Designing a nanobody against phosphocarrier protein HPr

The target is phosphocarrier protein HPr, from the Terrabacteria group.

Target sequence: MYTEKIVIKNKTGLHARPASELVELSSKFQSEIILMVEDDDEVNAKSIISVLSGGIMPDTEVLLQVEGTDEKEAGAALSEFLHNLPD

Starting nanobody, numbered sequentially along its chain: QLQLVETGGGLVKPGGSLRLSCVVSGFTDDGYYMAWVRQAPGKELEWVSSIRSSNGKTYYEDSVKGRFTISTDNAKNTLYLQMSSLKPEDTAVYYCAREGKRGSAYEYWGQGTQVTVSS

The two are predicted to dock like this:
Amino acid sequence: MYTEKIVIKNKTGLHARPASELVELSSKFQSEIILMVEDDDEVNAKSIISVLSGGIMPDTEVLLQVEGTDEKEAGAALSEFLHNLPD
Amino acid sequence: QLQLVETGGGLVKPGGSLRLSCVVSGFTDDGYYMAWVRQAPGKELEWVSSIRSSNGKTYYEDSVKGRFTISTDNAKNTLYLQMSSLKPEDTAVYYCAREGKRGSAYEYWGQGTQVTVSS
Repeated sequence: MYTEKIVIKNKTGLHARPASELVELSSKFQSEIILMVEDDDEVNAKSIISVLSGGIMPDTEVLLQVEGTDEKEAGAALSEFLHNLPD
Repeated sequence: QLQLVETGGGLVKPGGSLRLSCVVSGFTDDGYYMAWVRQAPGKELEWVSSIRSSNGKTYYEDSVKGRFTISTDNAKNTLYLQMSSLKPEDTAVYYCAREGKRGSAYEYWGQGTQVTVSS
């Protein structure tokens, strides 16, 4: 399982276009892709409902968890995306 | 199968109130989000509000904070959106939605209910 703690640094957090782009990227991989947020809430990175509901604002720390047959590729892609979120 | 049916839409004047209902039928798991999402004519889908079933935490889009309240009645398997201080820009089709199983890209959506705010 790929895991990484990432702090969200863009101006808007995971809302609007960044949320749509995250879901689109996540859906290209076979692996489960979960962002753990406060209070053990899980955000499914393949679901726009989940991503928008997660309340991931600027400066939120998330735990990226990726598990599946392509977890290394997916983990690397999601890590790069989350570190370089567009505004 | 899990099904979502919205009701409660209609025509209301600015400043008015409506309560939308979404009846959920079928099996549901703990720890999922349910949401209200709206689409105004010619616009993209816009998330409005969500609630997480396991802990009851609620979340609101900035433009509706203080005006809309999301809630559930588990005895009736119903999700509500209480809308107050309605504005013309709230005019849209409102959809009830629920995330799928953990790790799934599939989501459950209702048919939508029309809300029209006009003088």

All structures and binding outcomes here are computational predictions, not experimental measurements.

Would you expect the binder swaps Y33F, S50F and R52Y to loosen the starting design's hold on the target?

Result: Yes, the predicted hold loosens greatly. Originally, binder Y33 in CDR1 rests against target S50 and S53. In CDR2, binder S50 hydrogen-bonds to target S53, while binder R52 forms a salt bridge with target D41 and a hydrogen bond to the E42 backbone. The variant has no reliable bound structure. Lost polar contacts and added bulk are plausible causes, but no single swap can be blamed.

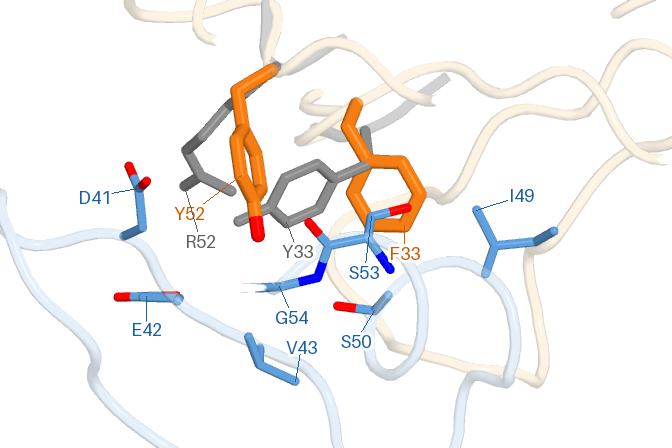
Y33F and R52Y overlaid on the earlier pose near target D41, E42, S50 and S53, with old side chains gray, new ones orange and target residues blue. Throughout, dashed lines are the polar contacts of just the one model drawn; a bond that most other predictions lack is treated as absent in the text.

How would A105P change the binder's engagement with the target?

Result: Predicted engagement is about the same, so the starting design stays. This CDR3 alanine only grazes target K46. Proline sits more fully against it, but binder R102 loses its packing against target E42, and the two changes may offset each other.

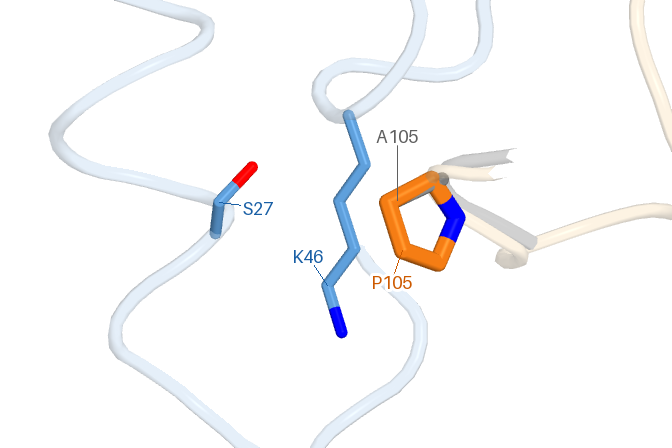
A105P with target S27 and K46.

Would the S50Q, R52N and K101T variant bind more weakly than the best design so far, or more strongly?

Result: Far more weakly, by prediction. The swaps replace binder S50 and R52, partners of target S53 and D41, along with CDR3's K101, which only brushes target N44. The variant cannot be placed with confidence. Asparagine cannot keep arginine's salt bridge, and glutamine may be too long for serine's space, though these effects are not separated.

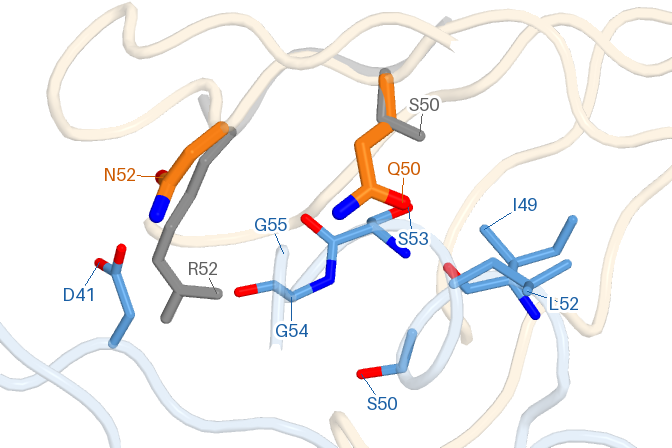
S50Q and R52N overlaid on the earlier pose near target D41, L52 and S53.

Weaker or stronger: the binder with R52K, N55D and S104R?

Result: Weaker, in the model. Binder K52 keeps the salt bridge to target D41 but loses the bond to the E42 backbone. Binder D55 gives up asparagine's hydrogen bond to target D41, perhaps because like charges repel, and binder R104 loses a backbone bond to target N44. The links from binder Y59 to target D41 and binder R102 to target E32 also disappear. Keeping the positive charge at 52 does not preserve this network.

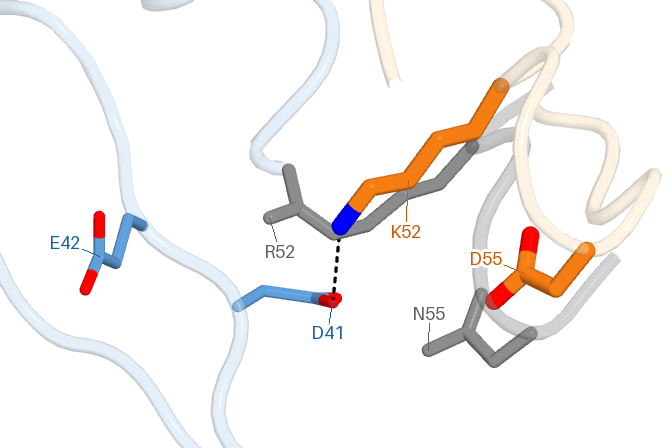
R52K and N55D with target D41 and E42.

What effect does E107F have on how well the binder recognises the target?

Result: Predicted recognition suffers. This CDR3 glutamate hydrogen-bonds to target S47 and the backbone of I48 and I49, at the start of a helix, where exposed amide groups generally welcome a carboxylate. Phenylalanine still touches target S47 and I49 but cannot make those bonds, which probably explains the decline. Binder A97 and W109 also lose their packing against target I49, as does binder R102 against target I34.

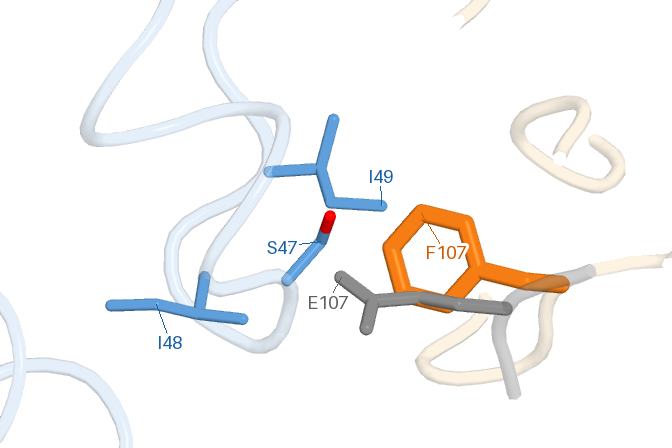
E107F with target S47, I48 and I49.

Would you expect E99R to loosen this binder's hold on the target?

Result: Yes, the computed hold loosens sharply. Binder E99, in CDR3, hydrogen-bonds to target S50. Arginine is longer and oppositely charged, and either difference could disturb that contact, but there is no dependable pose to show how.

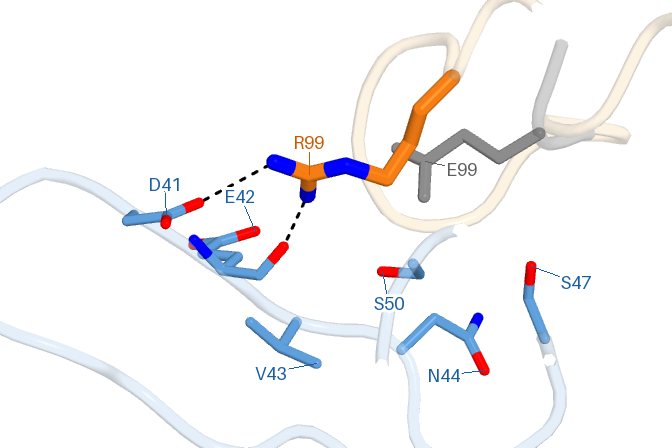
E99R with target N44, S47 and S50.

How would E99G change the binder's engagement with the target?

Result: It greatly weakens predicted engagement. Glycine removes the side chain that bonds to target S50, and the binder's placement is again uncertain. Since glycine adds neither bulk nor positive charge, the glutamate itself seems to matter, although extra loop flexibility could contribute.

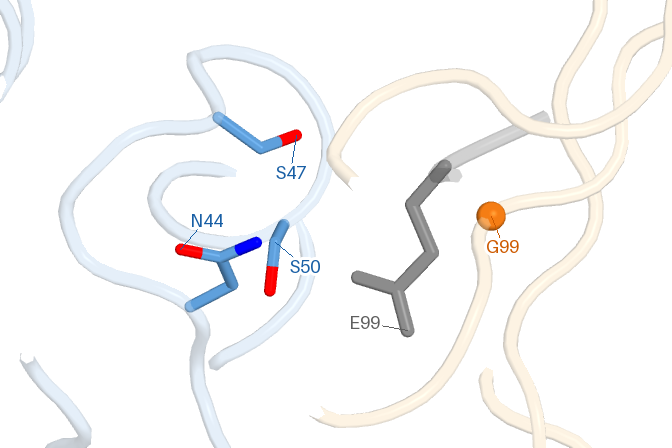
E99G with target N44, S47 and S50.

Would the Y106D variant bind more weakly than the best design so far, or more strongly?

Result: Probably neither; the predictions are roughly equal, and the swap is not kept. Neither side chain at this CDR3 position makes lasting contact with the target, which may be why such different chemistry is tolerated.

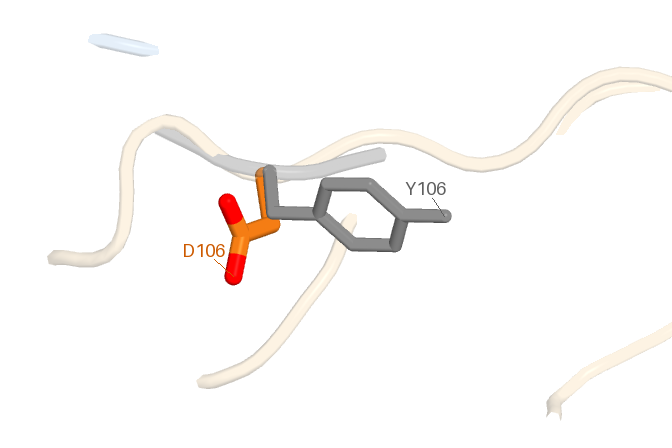
Y106D, with no target residue close enough to draw.

Weaker or stronger: the binder with S50N, R52Y and R102K?

Result: Much weaker, as modelled. Besides altering the CDR2 partners of target S53 and D41, this design replaces CDR3's R102, which bridges to target E32 and E42 and lies against I34. Lysine keeps the charge but lacks arginine's broad, flat tip. With three swaps and no trustworthy structure, its share of the loss is unknown.

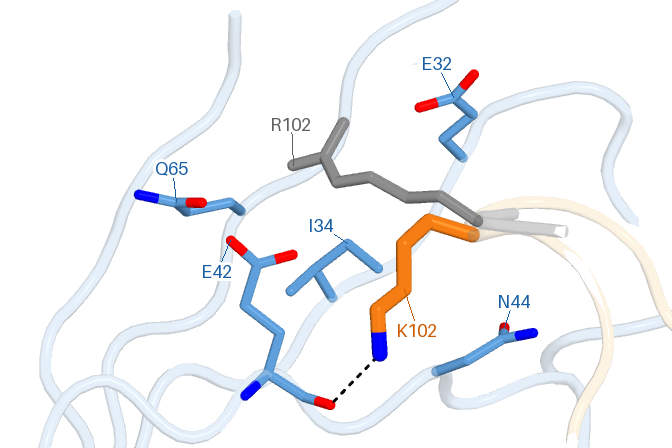
R102K with target E32, I34 and E42.

How does E99K affect the binder's recognition of the target?

Result: Predicted recognition suffers badly. Lysine cannot accept a hydrogen bond from target S50 as glutamate can, and no convincing pose emerges. Together with arginine and glycine, this suggests that binder position 99 needs an acceptor such as a carboxylate.

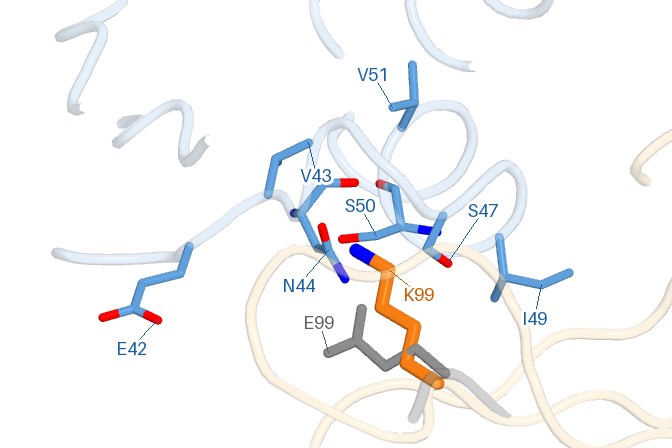
E99K overlaid on the earlier pose near target N44, S47 and S50.

Would you expect K57H to loosen this binder's hold on the target?

Result: No, the predicted hold is essentially unchanged, and lysine stays. Histidine trades this CDR2 residue's salt bridges with target D39 and D41 for packing against D39. Those bridges may be worth little, or the new packing may compensate.

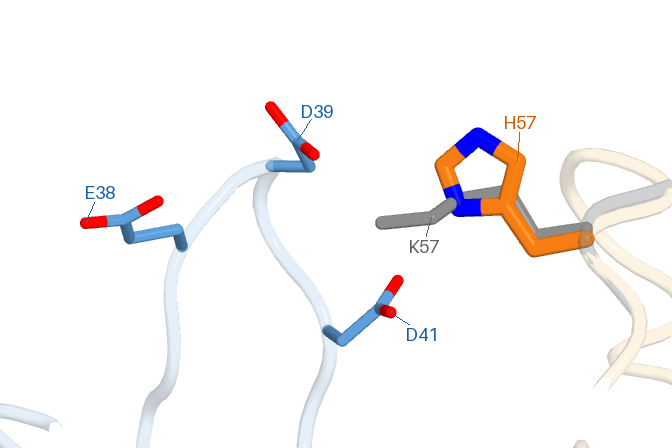
K57H with target E38, D39 and D41.

How would A35L change the binder's engagement with the target?

Result: Modelled engagement falls steeply. Binder A35, in CDR1, nestles against target I49. Leucine is also hydrophobic but considerably larger, so crowding is a likely explanation, though the variant yields no reliable structure to confirm it.

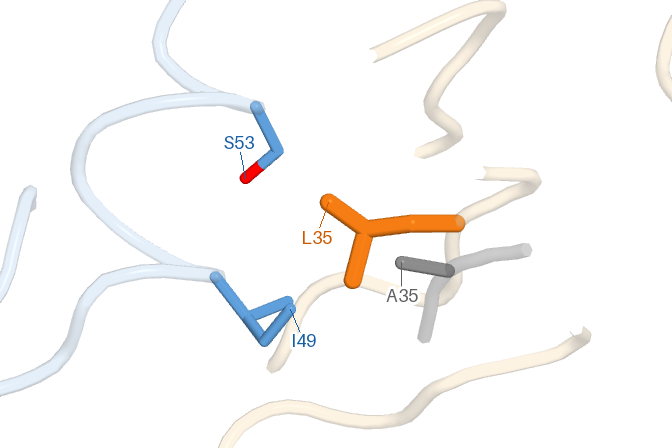
A35L with target I49 and S53.

Would the N55H variant bind more weakly or more strongly than the best design so far, still the starting sequence?

Result: More strongly, by prediction, and N55H is carried forward. Histidine keeps this CDR2 position's hydrogen bond to target D41 and adds packing against it. That closer fit apparently outweighs the loss of the bonds from binder K57 and Y59 to the same aspartate.

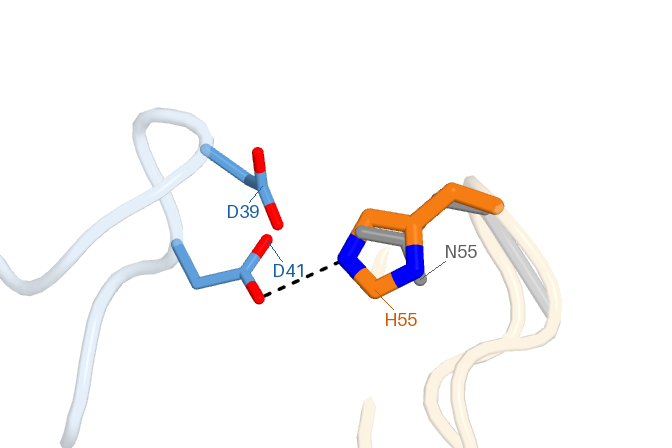
N55H with target D39 and D41.

Weaker or stronger: the N55H binder with R98V, E99D and E107D added?

Result: Stronger, in the model, and all three CDR3 swaps are kept. Binder D99 retains the hydrogen bond to target S50 and gains packing against I49. Binder D107 still bonds to target S47 and the I49 backbone, though not to I48 here. Binder V98, like the arginine before it, only skims target I49.

The backbones of binder G100 and K101 gain hydrogen bonds to target N44, while binder Y33, A35 and K57 lose contacts with target S50, I49 and D39, respectively. The shorter acids may let the loop settle closer, but no swap can be credited alone.

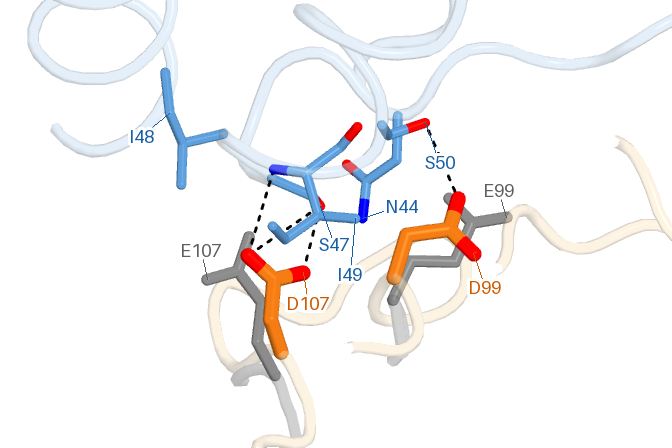
E99D and E107D with target N44, S47, I48, I49 and S50.

What do H55Q, K57R and D99K together do to the binder's recognition of the target?

Result: Predicted recognition suffers greatly, and the swaps are dropped. In the best design so far, binder H55 engages target D41, binder K57 pairs with target E38, and binder D99 bonds to target S50. The variant has no credible pose. D99K is a likely contributor, given the effect of E99K alone, but the other swaps may add to the loss.

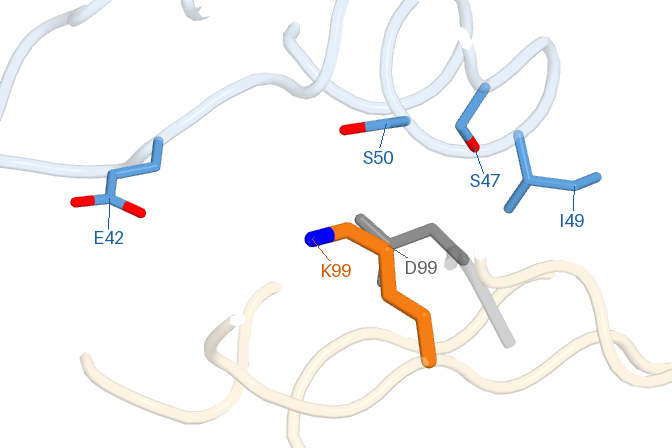
D99K overlaid on the earlier pose near target S47, I49 and S50.

Would you expect S53L, in the binder's CDR2, to loosen its hold on the target?

Result: No, it tightens the predicted hold, and the swap is kept. Neither serine nor leucine touches the target consistently here, so the contacts do not explain the gain.

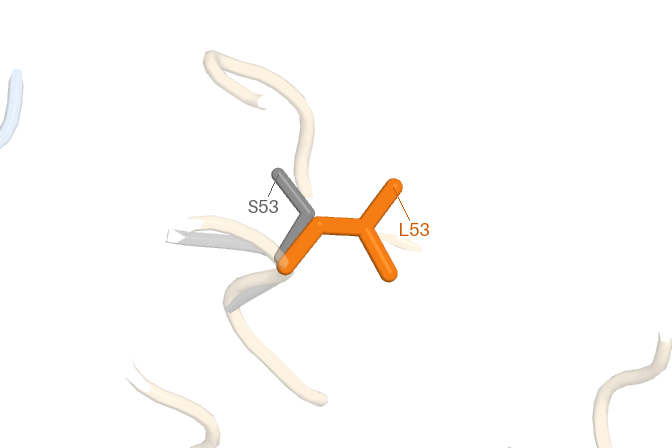
Binder S53L, with no target residue close enough to draw.

The best design overall carries S53L, N55H, R98V, E99D and E107D. It is predicted to bind far better than the start, and its interface is modelled with confidence.

Final sequence: QLQLVETGGGLVKPGGSLRLSCVVSGFTDDGYYMAWVRQAPGKELEWVSSIRLSHGKTYYEDSVKGRFTISTDNAKNTLYLQMSSLKPEDTAVYYCAVDGKRGSAYDYWGQGTQVTVSS

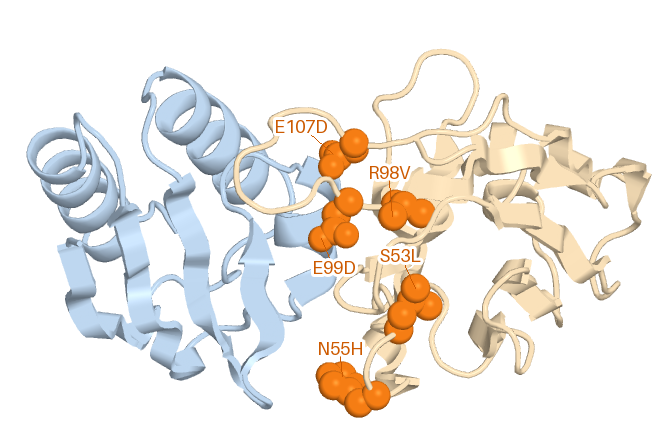
The final complex, with the target pale blue, the binder pale orange and side chains that differ from the start as orange spheres.

The predictions favor a binder that meets target S47 through S50 with acids at binder positions 99 and 107, best as aspartates in combination with V98. Around them, binder A97 and W109 lie against target I49, binder W47 against target L52, and binder Y33 and S50 against target S53, while the CDR3 backbone bonds to target N44. The target's acidic strands are matched by binder R52 at target D41 and binder R102 at target E32 and E42. Histidine is favored at binder 55, where it both bonds and packs, and leucine at binder 53 for reasons that remain unclear.

The predictions argue against a positive residue or glycine at binder 99, phenylalanine at 107 and leucine's bulk at 35. They also disfavor enlarging binder S50 or replacing R52, though that evidence comes only from combined swaps. Binder positions 57, 105 and 106 tolerate the single swaps tried, with no clear predicted gain.